# Shaping a minibinder for Psychromonas PilZ

The binder covers a largely hydrophobic patch of strands and flanking loops on PilZ, a type IV pilus assembly protein from Psychromonas. All structures here are computed, and each effect on binding is a model's judgment rather than a measurement.

Target: MIIGQDERRLFHRMAIESTVKIILNEQEYQGICKDLSSTGMSVRLTDNIVQHGDKIEIKLGEEGSRFPPFSANATVVRMSEHDDHYMAALELTAVT

Starting binder, 85 residues: SDKEKKKIIKKIEKLLDILEKLIEILKKQPSKEIRERIKITVRFLFVVVAELLEKLDPDDKVVKRLIKRADKIKDKFDDVIKKLQ

Predicted structure:
């Protein structure tokens, strides 16, 4: 018997549209999480603030909210420039 | 507006459905890699649900039901995590 656990396909890319905070070199920036999948996240940015290889912290939520805030370390694995914004592809490495 | 309220409610319901499915998978004791991916995803999604709920009237009957459902799902997640260690 094979237990049907293709866990690598637990969910397809899920559209989110939430504002997230990016911490890089002790500077705080804002972005919009556009989607979430497996261990990755894509974030829309108005400015070119990160580059491939950057190690960042990404945060969502406020203290005192109904559920604990989310915080995780991430590495920027790709940056794409679009006409009026940038898209950063992040690999989440650990919840903090 | 009533249109925006209904849209937010529907999104919360979809997110709660996804959360329930992820927690059920977690109960089946998947591999360590998959457990960690689910935990990260679930923690992120709870914050999204909380943010969406903040946009709604907490005294609204439908909203109260969603809050109660979200709290139950969170309790279930916490219980499952405790058992998995």
């Amino acid at each position: 018997m094979i237990i049907g656990q293709d866990e690598r396909r637990l969910f397809h890319r899920m559209a989110i549209e939430s504002t997230v905070k990016i911490i890089l070199n002790e500077q705080e920036y804002q972005g919009i999480c556009k989607d979430l999948s497996s261990t990755g996240m894509s974030v829309r940015l108005t400015d070119n603030i990160v580059q491939h290889g950057d190690k960042i912290e990404i945060k969502l939520g406020e203290e005192g909210s109904r559920f604990p805030p989310f915080s995780a370390n991430a590495t920027v694995v790709r940056m794409s420039e679009h006409d009026d914004h940038y898209m950063a592809a992040l690999e989440l490495t650990a919840v903090t | 507006s009533d249109k925006e309220k209904k849209k937010i409610i529907k999104k919360i319901e979809k997110l709660l459905d996804i959360l329930e499915k992820l927690i059920e998978i977690l109960k089946k004791q998947p591999s360590k890699e998959i457990r960690e991916r689910i935990k990260i995803t679930v923690r992120f999604l709870f914050v999204v649900v909380a943010e969406l709920l903040e946009k709604l009237d907490p005294d609204d009957k439908v909203v109260k039901r969603l809050i109660k459902r979200a709290d139950k799902i969170k309790d279930k997640f916490d219980d499952v995590i405790k058992k998995l260690q």

The binder has three helices. Helix 2 lies across the patch, helix 1 meets the loop around target M14, and helix 3 meets target R66 and F67. Mutations are always in the binder. Each mutant is built on and compared with the reference, the best design so far.

## V47L/K74R

Which is predicted to bind more strongly, V47L/K74R or the reference?

Result: The reference, by far. Binder V47 originally touches target L60, P69 and F70, and K74 touches target F67. The mutant cannot be placed reliably, so contacts offer no explanation.

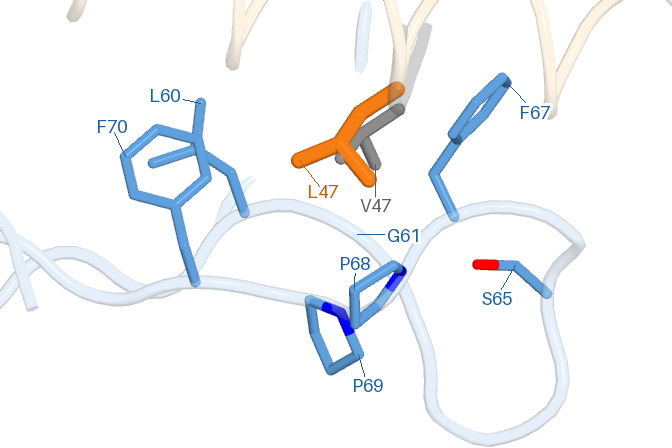
V47L near target L60, P69 and F70, with the old side chain gray, the new one orange and target residues blue. In every panel, a dashed line is a polar contact in that particular model; the discussion ignores those that don't recur across predictions.

## R43S

Does R43S enhance predicted binding?

Result: Yes, and it becomes the reference. Serine keeps arginine's helix 2 contact with target F70, while binder K11 gains a hydrogen bond to the target A15 backbone. A small, uncharged residue may sit more easily beside the aromatic ring.

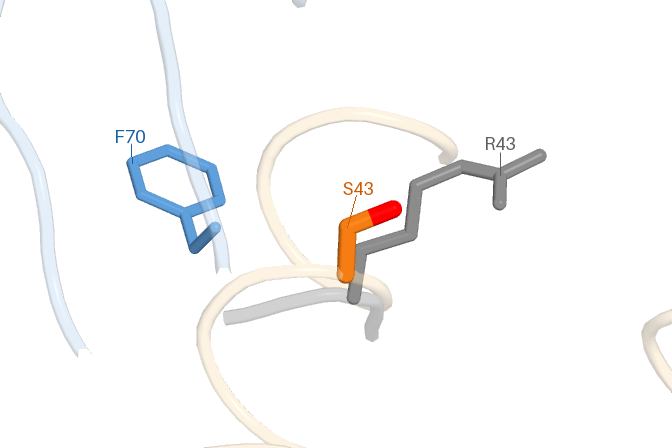
R43S beside target F70.

## I25Q

Is the prediction for I25Q better, worse or a tie?

Result: A tie, so the reference stays. In helix 1, isoleucine only grazes target L10, and glutamine grazes target R9 and L10. The position seems too peripheral to matter much.

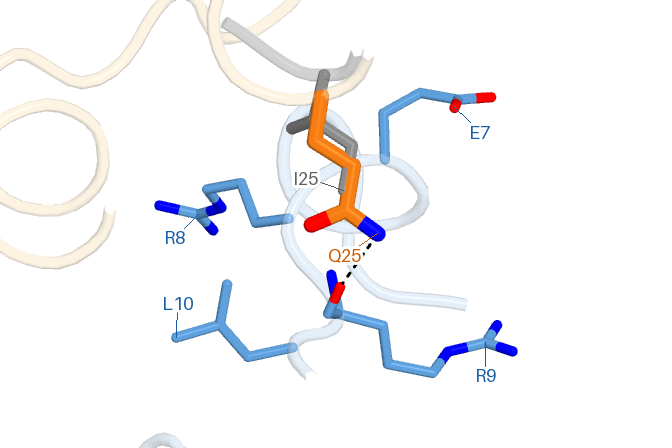
I25Q near target R9 and L10.

## V48E

Is V48E expected to improve, impair or maintain binding?

Result: It likely impairs binding greatly and is dropped. Valine in helix 2 brushes target I16, S18 and L60. Glutamate hydrogen-bonds to target S18, but binder E51 loses its own bond there, and L45 leaves target M14. In this setting, the new bond may not repay placing a charge near hydrophobic residues.

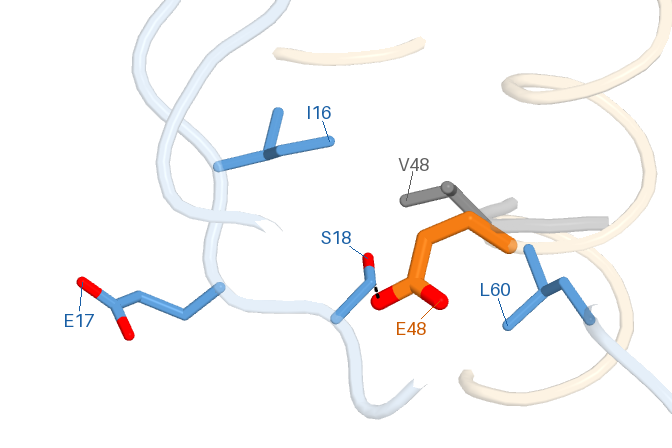
V48E among target I16, S18 and L60.

## K14R/T41A

How does K14R/T41A rank against the reference in predicted binding?

Result: It appears stronger, and both mutations carry forward. Neither lysine nor arginine at binder position 14 holds a steady contact, and alanine at 41 touches target F11 as threonine does. The contacts do not explain the gain.

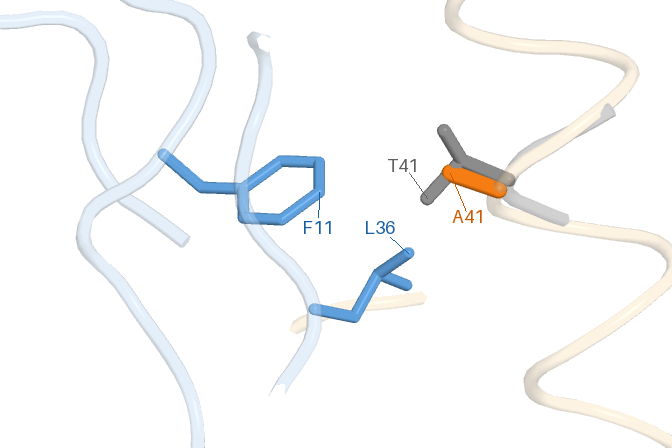
T41A near target F11 and L36.

## K21E/L45Q/V47A/D71E

Is predicted binding enhanced by K21E/L45Q/V47A/D71E?

Result: No, it falls sharply, and the set is discarded. Binder E21 gains a salt bridge to target R13, but E71 loses aspartate's bridge to target R66. Binder Q45 gives up target L36, and A47 gives up target P69 and F70. No single mutation can be blamed.

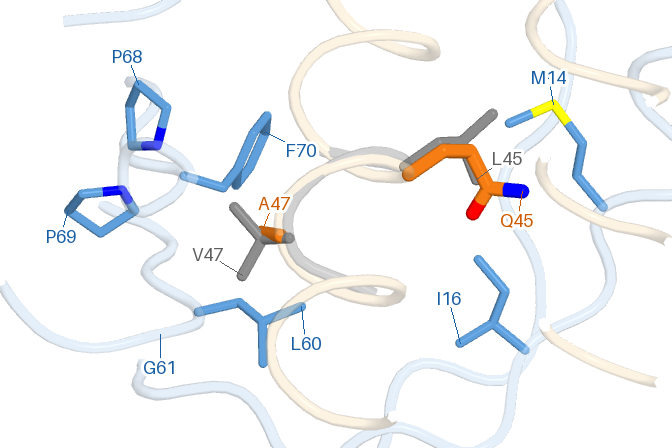
V47A and L45Q near target M14, L60 and F70.

## V48E with R14 and A41 present

Does V48E now earn a prediction of better, worse or tie?

Result: Much worse, leaving the reference in place. Binder residue 48 trades a hydrophobic contact with target I16 for a hydrogen bond to target S18. Binder E51 again loses that partner, suggesting that the two glutamates compete here.

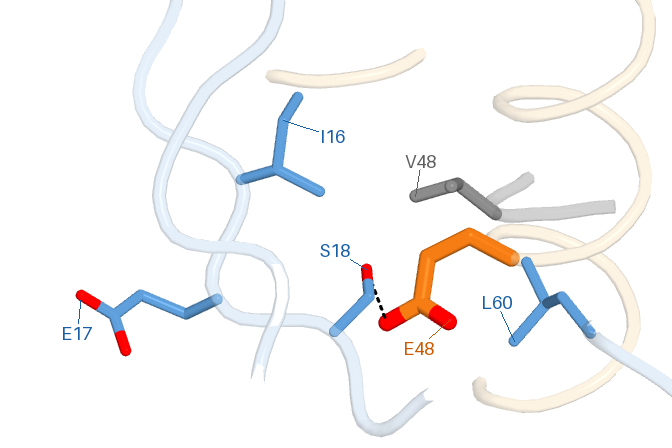
V48E near target I16 and S18.

## I18Y/V48E

Should I18Y/V48E improve, impair or maintain computed binding?

Result: It likely impairs binding severely and is set aside. Tyrosine in helix 1 keeps isoleucine's contact with target M14, adds target F11 and hydrogen-bonds to the target H12 backbone. Binder E48 again replaces E51 at target S18. The loss resembles that from V48E alone.

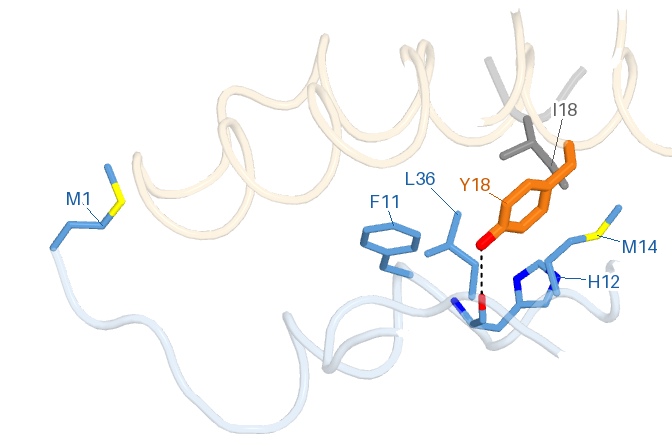
I18Y beside target F11, H12 and M14.

## I25Q/F44L

Which binds more strongly in the model, I25Q/F44L or the reference?

Result: The reference, which stays. Binder F44 fills a pocket of target I16, C33, L36, M41, L60 and F70, whereas leucine misses I16 and C33. Since I25Q alone ties earlier, an underfilled pocket is the likelier cause.

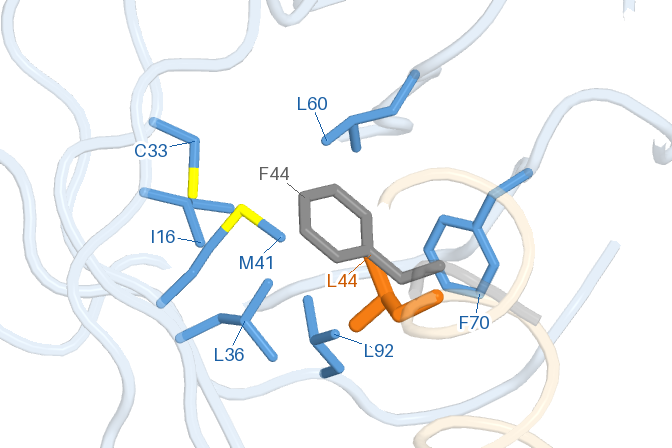
F44L among target I16, C33, L36, M41, L60 and F70.

## K21D

Does K21D strengthen modelled binding?

Result: No, it is essentially unaltered, and K21 remains. Neither side chain at this helix 1 position holds a steady target contact, which probably makes the charge reversal harmless.

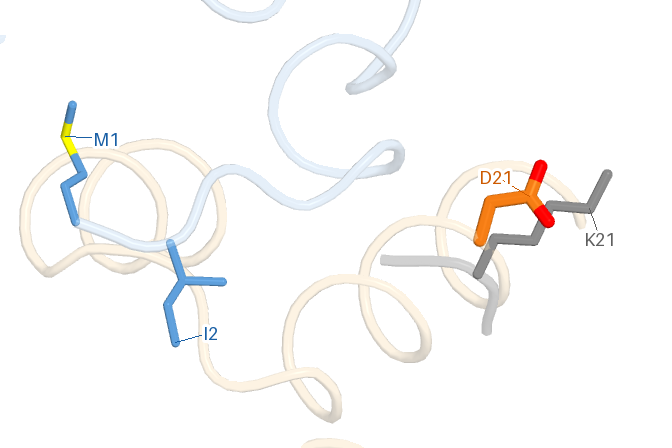
K21D with target M1 and I2.

## I18Y/R37G/V47A/I67M

Is I18Y/R37G/V47A/I67M predicted to be better, worse or tied?

Result: Better, and all four mutations enter the reference. Binder Y18 keeps target M14 and adds a hydrogen bond to the target H12 backbone. In helix 2, G37 sheds arginine's faint contacts with target L10 and S38, and A47 retains only target L60. Binder M67 meets target R66 as isoleucine does. The credit cannot be divided.

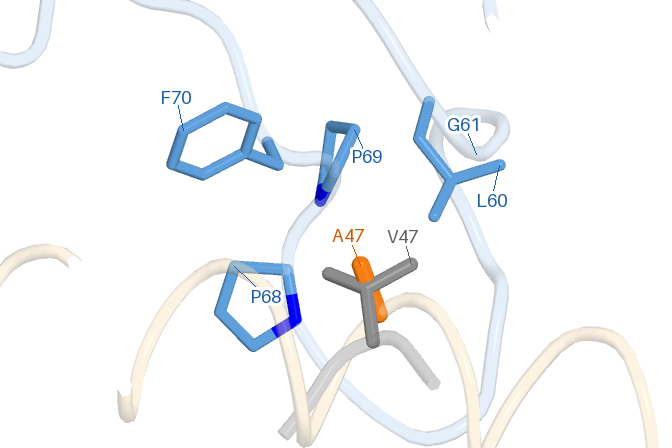
V47A near target L60, P69 and F70.

## I25F/F44V

What does I25F/F44V do to expected binding?

Result: It likely impairs it greatly and is rejected. Binder F25 loses isoleucine's contact with target L10. Valine at 44 reaches only target L36 and F70, abandoning I16, V20, C33, M41 and L60. A mostly empty pocket is the probable cause, though it is not isolated.

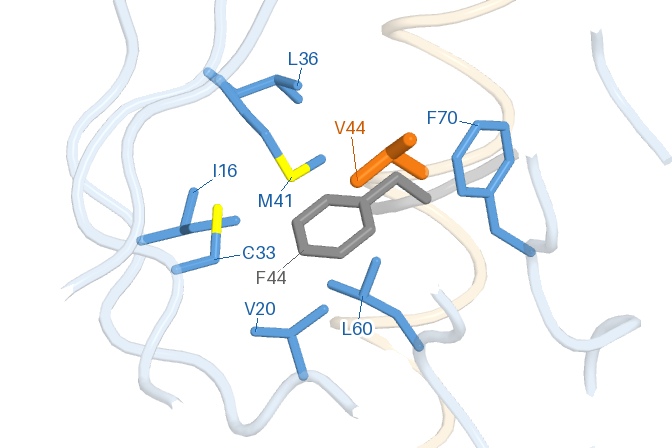
V44 from F44V near target V20, L36, M41 and F70.

## I38Q/E51Q

Does I38Q/E51Q or the reference have the stronger predicted binding?

Result: The reference, so neither mutation is kept. In helix 2, Q38 still touches target F11, while Q51 exchanges contact with target L60 for a hydrogen bond to target S18. Binder F44 also loses target I16. Weaker hydrophobic packing may outweigh the new bond.

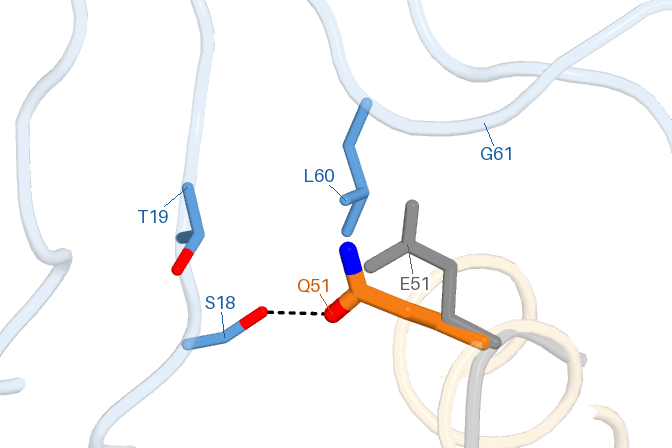
E51Q near target S18 and L60.

## I25A/K74Y

Is computed binding enhanced by I25A/K74Y?

Result: No, it is about the same, and the reference stands. Binder A25 loses target L10, while Y74 in helix 3 adds target P68 to lysine's contact with F67. The mutations may each matter little, or they may cancel.

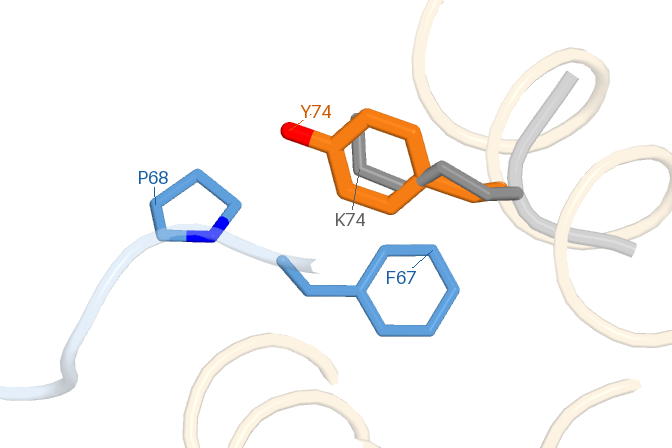
K74Y beside target F67 and P68.

## F44Y

Does the model call F44Y better, worse or a tie?

Result: Worse, so F44 remains. Tyrosine keeps every pocket contact and adds target L36. Its hydroxyl gains no hydrogen bond to the target, so burying that polar group plausibly accounts for the loss.

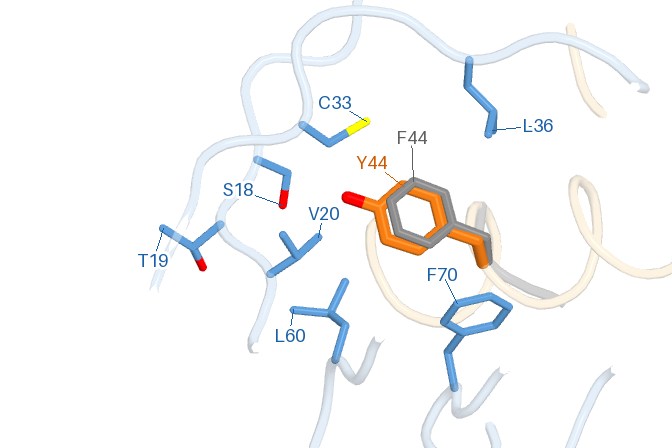
F44Y among target V20, C33, L36, L60 and F70.

## K11R

Is K11R likely to improve, impair or maintain binding in the model?

Result: It likely maintains binding and is not adopted. Both side chains hydrogen-bond from helix 1 to the backbone of target I16 and E17, so either long, basic donor seems to serve.

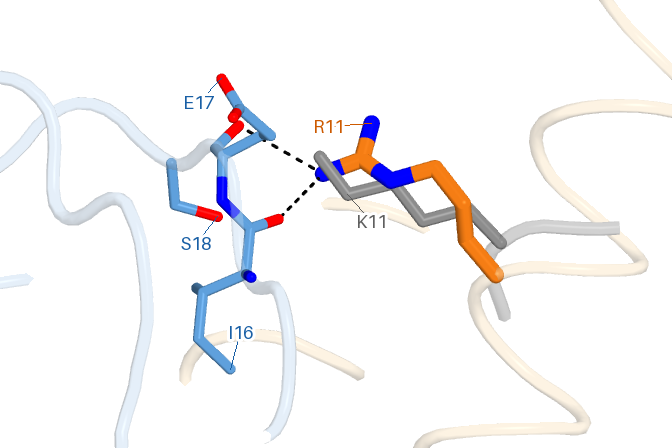
K11R beside target I16 and E17.

## L22N/V48E

Where does L22N/V48E rank against the reference in predicted binding?

Result: It appears stronger and becomes the reference. Binder N22 in helix 1 brushes target M14, where leucine has no steady contact. Binder E48 gives up target L60 and hydrogen-bonds to target S18, while Y18 moves its backbone bond from target H12 to A15 and gains target I16.

Unlike in the earlier V48E mutants, binder E51 has no bond to target S18 to lose. That difference, the extra room around A47, or L22N itself could explain the reversal.

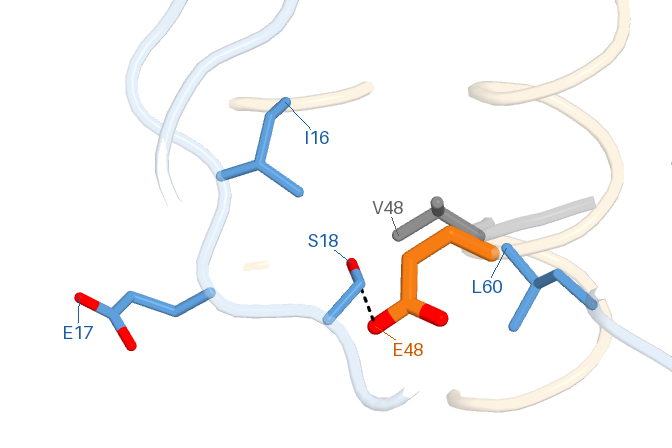
V48E beside target I16, S18 and L60.

## R14Q/A47L/A50K/K74R

Does R14Q/A47L/A50K/K74R enhance predicted binding?

Result: No, it diminishes it drastically and is discarded. In the reference, binder R14 grazes target A15 and I16, A47 meets target L60, P69 and F70, and A50 and K74 touch target F67. The mutant has no dependable modelled position. Crowding at 47 is plausible, but both mutants with leucine there also carry K74R.

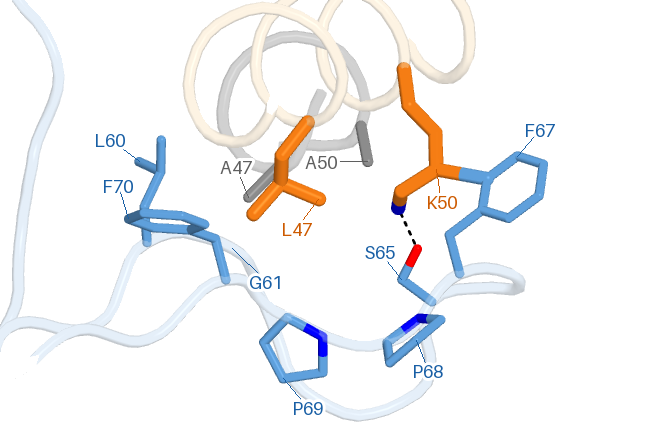
A47L and A50K near target L60, F67, P69 and F70.

## I25Q with N22 and E48 present

Is I25Q now better, worse or a tie in the prediction?

Result: A tie, so I25 stays. Isoleucine's glancing contact with target L10 again becomes an equally light one with target R9 and L10.

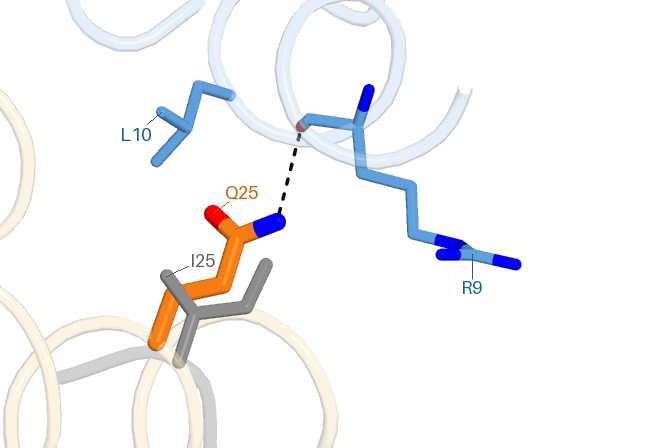
I25Q beside target R9 and L10.

## What the predictions favor

The best design carries K14R/I18Y/L22N/R37G/T41A/R43S/V47A/V48E/I67M. It has a confidently modelled interface and is predicted to bind far better than the start.

Final binder: SDKEKKKIIKKIERLLDYLEKNIEILKKQPSKEIREGIKIAVSFLFAEVAELLEKLDPDDKVVKRLMKRADKIKDKFDDVIKKLQ

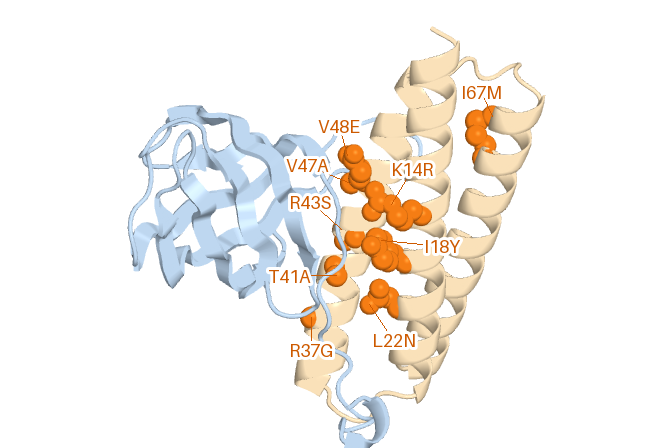
The final complex, with the target pale blue, the binder pale orange and side chains that differ from the start as orange spheres.

The predictions favor a large, nonpolar ring at binder position 44, filling the pocket of target V20, C33, L36, M41, L60 and F70. Mutants with leucine, valine or tyrosine there all lose ground. Binder I40 and L45 extend the hydrophobic contact. Small residues fit nearby at 41, 43 and 47, although only S43 is tested alone.

Polar groups suit the rim. Lysine or arginine at binder position 11 bonds to the backbone at target E17, Y18 bonds to the backbone at target A15, and D71 pairs with target R66. Binder F46, A50, A70 and K74 surround target F67. Glutamate at 48 reaches target S18 but is favored only alongside L22N and the mutations preceding it.

Binder positions 21 and 25 look tolerant. The predictions argue against shrinking F44 or adding a hydroxyl to it, combining L47 with R74, and introducing E48 where it displaces E51 from target S18.